# Design review: an antibody Fv against an Actinomycetes response regulator

The target is a response regulator transcription factor from Actinomycetes, possibly a single domain of it.

Target sequence: MGAGRRVIDPELAMSAWEIGDNPLTRREVEVLGLVAAGAETGQIATATNLSVGTVRNYLTTIVNKLGARNRIDALRTARENGWL

Starting Fv, with heavy (HC) and light (LC) chains each numbered sequentially: VH: QVQLVQSGGEVKKPGASVKVSCKASGYTFTSHAISWVRQAPGQGLEWMGWINPRNGNTNYEQKFQGRVTMTTDTSTGTAYMELRSLTSDDTAVYYCARGGEVGRYILFGYGMDVWGQGTTVTVSS VL: DIQLTQSPDSLAVSLGERATINCKSSQSRDDSSRGRPIIAWYQQKPGQPPKLLIYWLVLRASGVPDRFSGSGSGTDFTLTISSLQAEDVAVYYCQQLYDGIITFGGGTKVDIK

Folding the sequences together gives this model.
Amino acid sequence: MGAGRRVIDPELAMSAWEIGDNPLTRREVEVLGLVAAGAETGQIATATNLSVGTVRNYLTTIVNKLGARNRIDALRTARENGWL
Amino acid sequence: QVQLVQSGGEVKKPGASVKVSCKASGYTFTSHAISWVRQAPGQGLEWMGWINPRNGNTNYEQKFQGRVTMTTDTSTGTAYMELRSLTSDDTAVYYCARGGEVGRYILFGYGMDVWGQGTTVTVSS
Amino acid sequence: DIQLTQSPDSLAVSLGERATINCKSSQSRDDSSRGRPIIAWYQQKPGQPPKLLIYWLVLRASGVPDRFSGSGSGTDFTLTISSLQAEDVAVYYCQQLYDGIITFGGGTKVDIK
């Protein structure tokens, strides 16, 4: 491996994502997908048939799992890694 | 501007096959699944299946298993639906529709947001 | 098999009044063992393809007026048009996704009274 050179090959990244573990569960992907659609927490709760408190817990878990600062950062991170 | 443009109408005899094309433009073709939906005269909508253009995976409604083949050509951004062994019950307008954002999972919650204009297939003796 | 029953078959509503269309799934949105139904609503005018109105139960598609709203829980879902306009004369379809399968309701024709 050349330590001073890094090339991100989209085909290689896609293969890694297809093979490797996705840190997000299907439920978490759905919740984050609703964030991507611009849904407010109440709309997410209704769409997923969850309480607002549960949705908030999901979002906190997603943010923590991804090492993100907030839900927008989590969304960007998930997209960049193919988890969404 | 996102568009799906379908091939022209066709008249077929029972027992024949039909292959309908659906050319996508205005977006990255592999970013969304393509569904095929038909509508017989005076009837409601009937989902036939979807295809994931990123990997070619399909999911067909049980009624059409064995008679339908859905494919894509990513170099032209075109989806195809072939229906074999036609009967008069297959007379319908056939639509392609974009839906289900493709990633690790297909997120069908987004619905089918763009539809082709429809292709009328008439099966008569 | 998952069934999606839409009611009424037809509905006549005066301009400016509320139209309510119901859709009932044979499977609960709460059945976590098989996933959850995801609901969308479509409008179709004669000679046109369907147009997406509501997705993920409650979200309006781009360009859809705010008089259209979706709601529901369990097996019962509703499309509401809060103040019917002349251009809303159409057939409306609910759609669910459950376990990788898409199912449409039978449709509701909405007319001006």

All structures and outcomes here are computed predictions, not laboratory measurements.

## 1. LC Ile38 and Leu59

The first candidate has valine in place of LC Ile38 and asparagine in place of LC Leu59, in CDR-L1 and CDR-L2 respectively. The starting design, which serves as the template, has no reliable placement on the target. Predicted affinity is lower, and the template stays. The candidate's placement is also uncertain, so contacts offer no explanation.

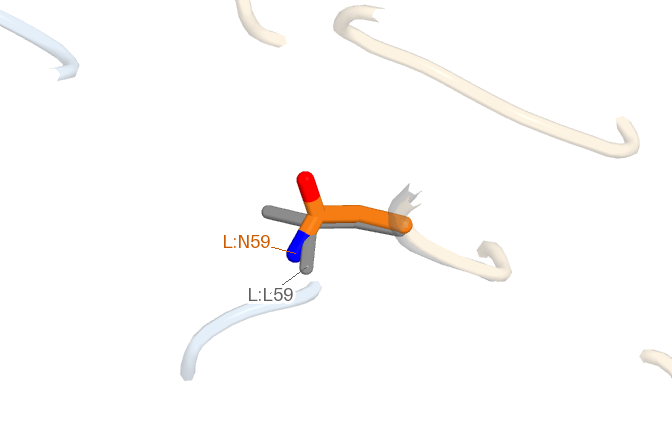
Asparagine (orange) in place of LC Leu59 (gray), superimposed, with no target residue (otherwise blue) near enough to draw. Here and below, any dashes link polar atoms that lie close in one sampled model; the discussion ignores those that don't recur across predictions.

## 2. HC Arg104 and LC Val58

Histidine goes in place of HC Arg104 in CDR-H3, and tyrosine in place of LC Val58 in CDR-L2. Neither original has dependable contacts. This candidate is inferior by the score and, still lacking a settled pose, gives no clue why.

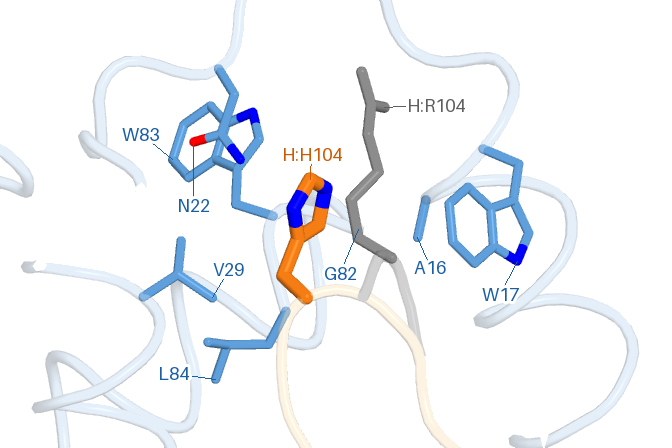
Histidine in place of HC Arg104, near target Asn22, Gly82 and Trp83.

## 3. LC Arg36 and Gly100

The still unplaced template receives tyrosine in place of LC Arg36 in CDR-L1 and aspartate in place of LC Gly100 in CDR-L3. The modelled interaction gets stronger, and this becomes the template.

A defined pose emerges. Tyr36 hydrogen-bonds to target Arg27 and Glu30 and lies against Arg27, Thr48 and Asn49, while Asp100 forms a salt bridge with target Arg26. A less positive binder surface plausibly suits these arginines, though neither substitution can be credited alone.

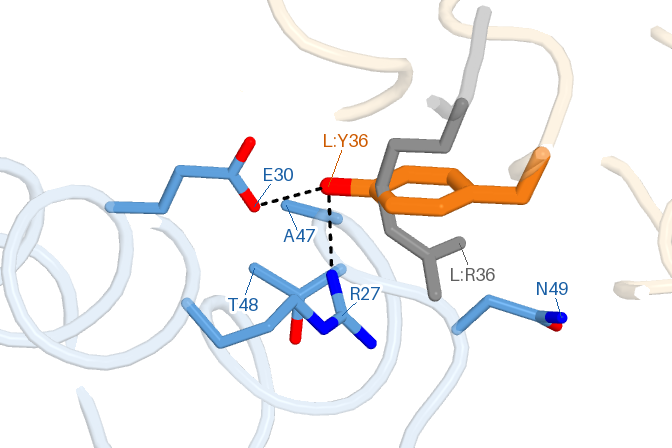
Tyrosine in place of LC Arg36, with target Arg27, Glu30 and Thr48.

## 4. HC Arg104 and LC Leu97

This candidate carries valine in place of HC Arg104 and isoleucine in place of LC Leu97 in CDR-L3. The arginine touches target Asn22 and hydrogen-bonds to its backbone; the leucine has no lasting contact. Predicted affinity is much higher, and both substitutions enter the template.

Val104 nestles against target Asn22 and Trp83 and makes backbone-to-backbone hydrogen bonds with Gly82 and Trp83. HC Ile106 gains a backbone hydrogen bond to target Arg26, while LC Ile97 stays unengaged. A compact, β-branched valine may favor backbone pairing, but its effect is not isolated.

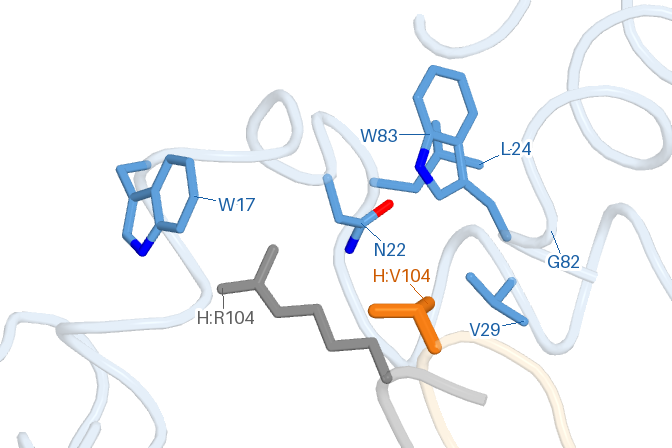
Valine in place of HC Arg104, beside target Asn22, Gly82 and Trp83.

## 5. HC Leu107

Methionine stands in place of HC Leu107, a CDR-H3 residue resting on target Val29 and Glu30. By the model, the candidate is far less likely to bind. Methionine finds no stable partner, the pose moves, and HC Val104 loses contacts. Leucine's branched shape probably fits this helix better than a flexible chain.

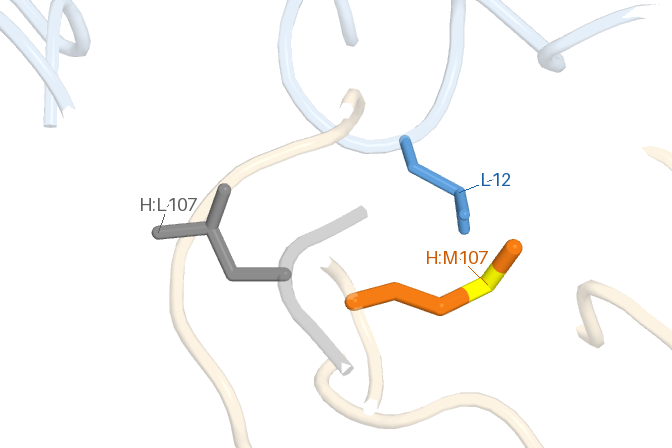
Methionine in place of HC Leu107, superimposed, near target Leu12.

## 6. HC Gly103 and LC Tyr36

The substitutions are threonine in place of HC Gly103, which grazes target residues 82–84 from CDR-H3, and alanine in place of LC Tyr36, which contacts target Arg27, Glu30 and Thr48. The modelled interaction gets much weaker.

Thr103 meets target Leu84, but Ala36 only brushes the surface, and the shifted pose costs contacts at HC Val104 and Tyr105. Either the missing ring or the lost glycine flexibility could be responsible.

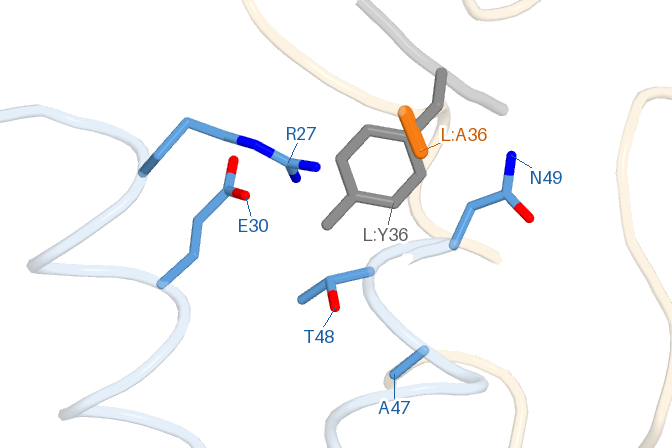
Alanine in place of LC Tyr36, with target Arg27, Glu30 and Thr48.

## 7. HC Tyr110 and LC Val58

Phenylalanine comes in place of HC Tyr110 in CDR-H3, and aspartate in place of LC Val58. The tyrosine hydrogen-bonds to the backbone of target Gly33; the valine touches target Thr46. By the score, the result is far inferior, and no reliable pose remains. Removing the hydroxyl and putting charge at a packing site may both contribute.

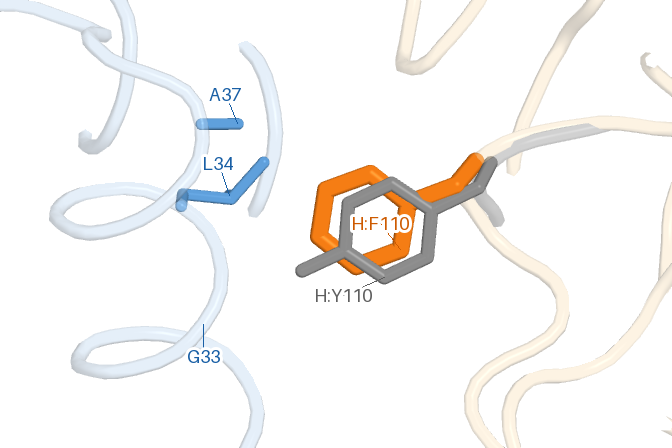
Phenylalanine in place of HC Tyr110, overlaid on the template's pose near target Gly33, Leu34 and Ala37.

## 8. LC Tyr55 and Leu59

Here phenylalanine is in place of LC Tyr55, a framework residue skimming target Ala37, and alanine in place of LC Leu59, which covers target Ala39 and Gln43. Predicted affinity is much lower. Phe55 settles on Ala37, but Ala59 loses touch and the binder shifts. Alanine may be too short, although the substitutions are not tested separately.

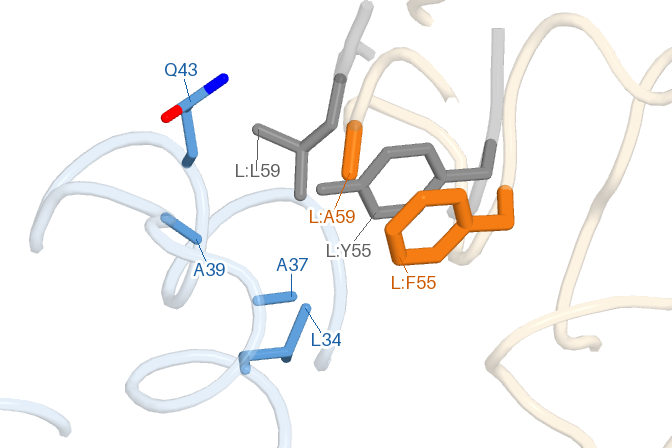
Alanine in place of LC Leu59 and phenylalanine in place of LC Tyr55, with target Ala37, Ala39 and Gln43.

## 9. LC Tyr36

Arginine returns in place of LC Tyr36, whose ring lies against target Arg27, Glu30 and Thr48. The modelled interaction gets weaker. Arginine touches only target Asn49, suggesting that tyrosine's packing and its hydrogen bond to Glu30 matter.

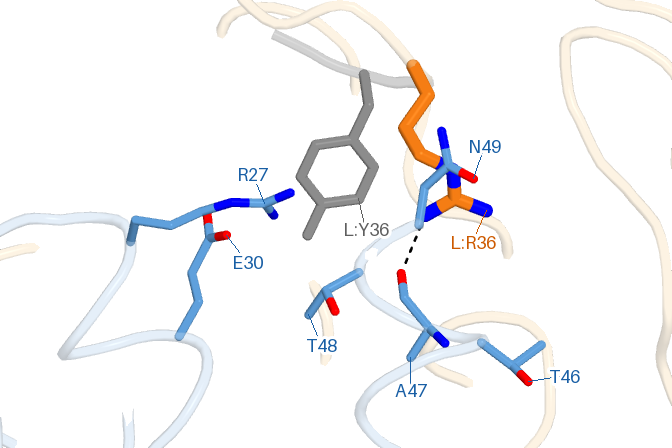
Arginine in place of LC Tyr36, near target Arg27, Glu30 and Asn49.

## 10. HC Tyr105 and LC Tyr36

Phenylalanine in place of HC Tyr105 accompanies arginine in place of LC Tyr36. The HC tyrosine, in CDR-H3, spans target Thr25, Arg26 and Val29; the LC tyrosine bonds to target Glu30. The model makes this pair far less likely to bind.

In an altered pose, Phe105 contacts target Val29 and Leu84, Arg36 approaches target Arg27, and HC Ile106 loses its hydrogen bond. Charge repulsion may compound the loss of the hydroxyl.

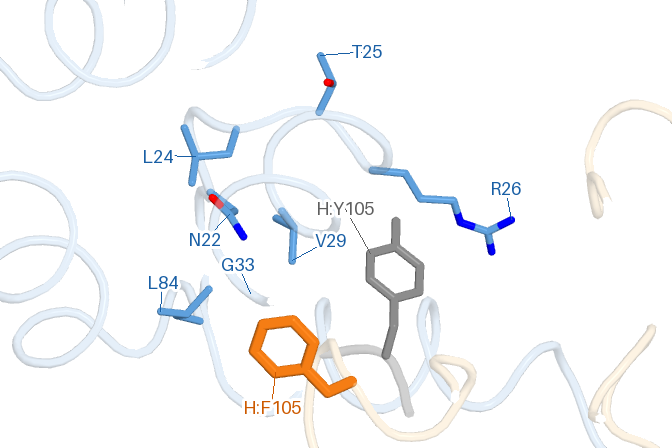
Phenylalanine in place of HC Tyr105, with target Thr25, Arg26, Val29 and Leu84.

## 11. HC Gly99

This candidate has serine in place of HC Gly99, a CDR-H3 residue without persistent target contact. It is superior by the score and becomes the template. Serine makes no persistent contact either; it might restrain the loop, but the interface does not explain the gain.

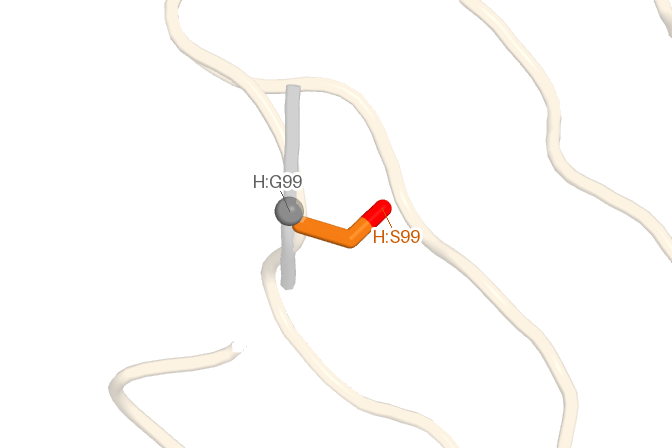
Serine in place of HC Gly99, with no target residue in drawing range.

## 12. HC Ile106

Methionine goes in place of HC Ile106, whose backbone hydrogen-bonds to target Arg26. Predicted affinity is lower. That bond survives and HC Tyr105 gains others, but HC Val104 no longer pairs with target Gly82 and Trp83. Isoleucine's branching may help shape the loop.

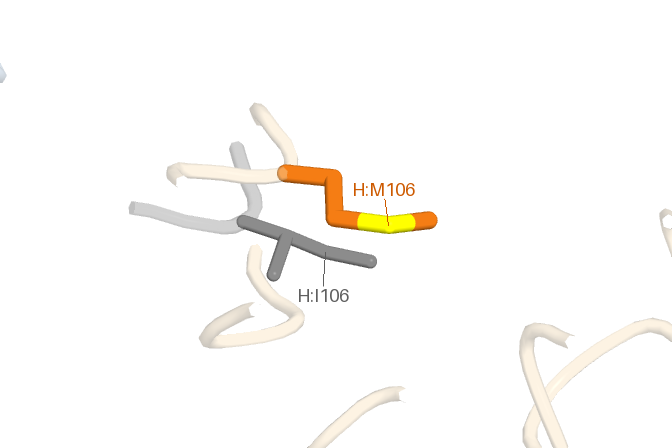
Methionine in place of HC Ile106, with no target residue near enough to show.

## 13. HC Asp113

Alanine is put in place of HC Asp113, which has no regular target partner. The modelled interaction becomes far weaker. Alanine has no partner either, yet the pose changes and HC Val104 loses its backbone pairing. The aspartate probably supports CDR-H3 from its base.

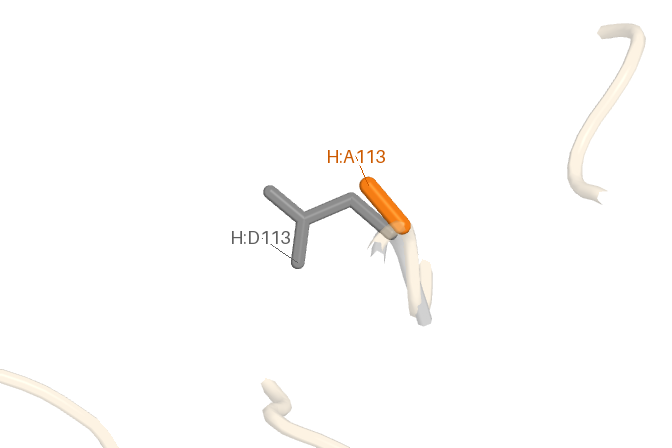
Alanine in place of HC Asp113, superimposed, with no target residue nearby.

## 14. HC Tyr105 and LC Leu57

Valine in place of HC Tyr105 is combined with tyrosine in place of LC Leu57 in CDR-L2. Tyr105 covers target Thr25, Arg26 and Val29, and Leu57 meets target Thr46. The candidate is far inferior by the score and cannot be placed with confidence. Lost packing at one site or crowding at the other could explain this.

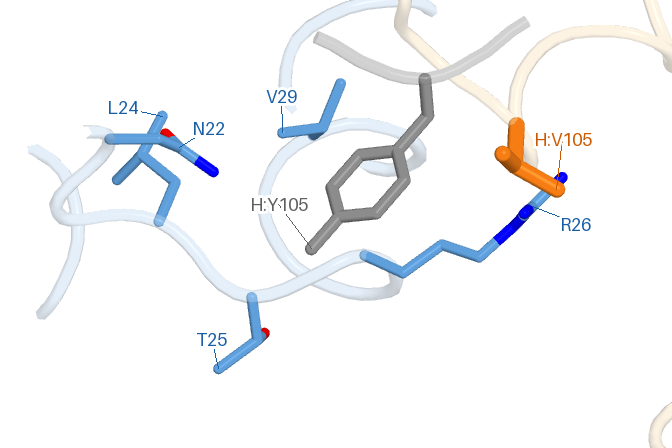
Valine in place of HC Tyr105, overlaid on the template's pose near target Thr25, Arg26 and Val29.

## 15. LC Tyr36

Arginine in place of LC Tyr36 is now tried with HC Ser99 present. The tyrosine still contacts target Arg27, Glu30 and Thr48. Predicted affinity is far lower. Arginine forms a salt bridge with Glu30 but sits near Arg27, and the displaced binder loses the HC Val104 pairing. The salt bridge apparently cannot make up for the neutral ring.

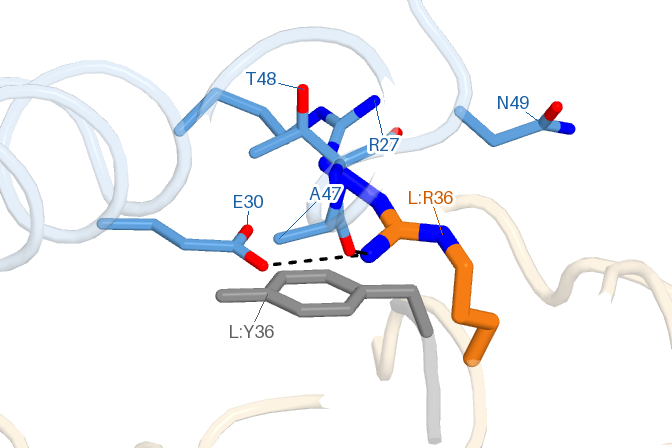
Arginine in place of LC Tyr36, superimposed, with target Arg27, Glu30 and Ala47.

## 16. HC Tyr105 and Leu107

This candidate has phenylalanine in place of HC Tyr105 and tryptophan in place of HC Leu107, both originally touching target Val29. Binding is much less likely, by the model. Trp107 reaches further, to target Gly33 and Leu84, and Phe105 meets target Trp17, but the HC Val104 pairing breaks. Added bulk may push the loop out of register.

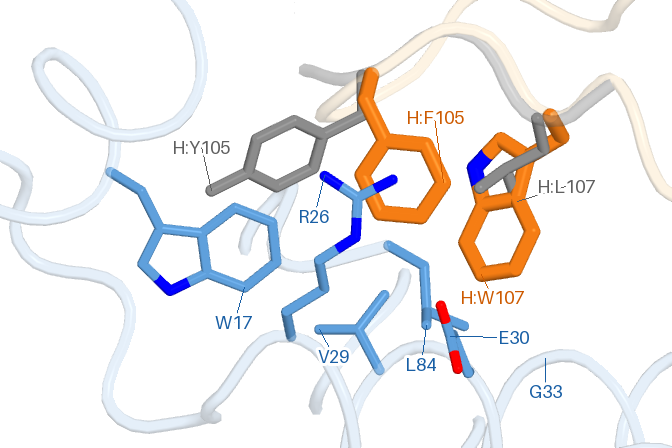
Phenylalanine and tryptophan in place of HC Tyr105 and Leu107, superimposed, near target Trp17, Val29 and Leu84.

## 17. HC Leu107 and LC Val58

Lysine appears in place of HC Leu107, which rests on target Val29 and Glu30, and serine in place of LC Val58, which contacts target Gln43 and Thr46. The modelled interaction gets much weaker, leaving no trustworthy pose. Despite the nearby glutamate, nonpolar packing seems preferable at one or both sites.

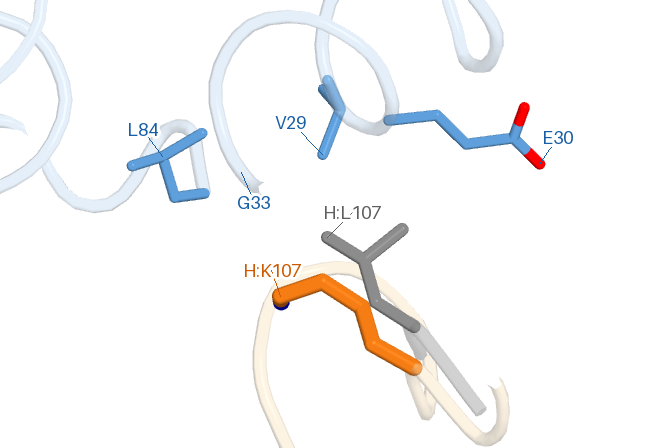
Lysine in place of HC Leu107, with target Val29, Glu30 and Gly33.

## 18. HC Tyr105 and LC Tyr36

Leucine in place of HC Tyr105 joins arginine in place of LC Tyr36. Both tyrosines lie along the target helix bearing Arg26 and Arg27. The score rates this candidate far inferior. Leu105 hardly reaches target Val29, Arg36 nears target Arg27, and HC Val104 and Ile106 lose their backbone bonds as the pose slips. The rings likely help position the binder.

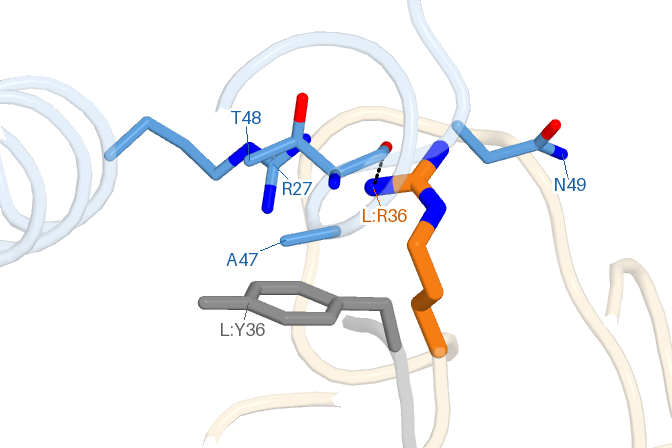
Arginine in place of LC Tyr36, superimposed, near target Arg27 and Thr48.

## The best design and what the predictions favor

Candidate 11 is the best overall, with a confident modelled interface and far higher predicted affinity than the start. It carries the new residues HC Ser99 and Val104 and LC Tyr36, Ile97 and Asp100.

Final sequence: VH: QVQLVQSGGEVKKPGASVKVSCKASGYTFTSHAISWVRQAPGQGLEWMGWINPRNGNTNYEQKFQGRVTMTTDTSTGTAYMELRSLTSDDTAVYYCARSGEVGVYILFGYGMDVWGQGTTVTVSS VL: DIQLTQSPDSLAVSLGERATINCKSSQSRDDSSRGYPIIAWYQQKPGQPPKLLIYWLVLRASGVPDRFSGSGSGTDFTLTISSLQAEDVAVYYCQQIYDDIITFGGGTKVDIK

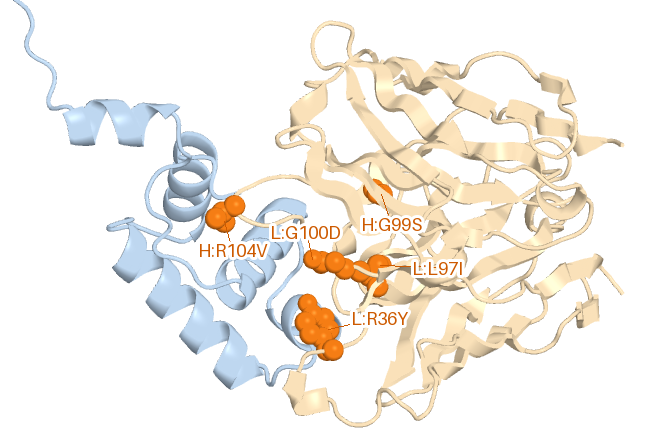
The final complex, with the target pale blue, the binder pale orange and the substituted side chains as orange spheres.

The predictions favor a CDR-H3 whose backbone pairs with target Gly82 and Trp83. On the HC, that means compact valine at 104, tyrosine at 105, branched aliphatic residues at 106 and 107, and tyrosine at 110 bonding to target Gly33. HC Ser99 and Asp113 appear to help indirectly.

On the LC, they favor tyrosine at 36 beside target Arg27 and Glu30, aspartate at 100 facing target Arg26, and hydrophobic residues at 56–59 over target Leu34, Ala39, Gln43, Thr46 and Ala47. The preferences at HC 104, 105 and 110 and LC 57–59 and 100 rest on paired substitutions, and LC Trp56 is never varied.

The predictions argue against arginine at LC 36, polar or shortened residues in the CDR-L2 patch, and long or bulky replacements at HC 107. New contacts gained at the expense of the HC Val104 backbone pairing consistently come with lower predicted affinity.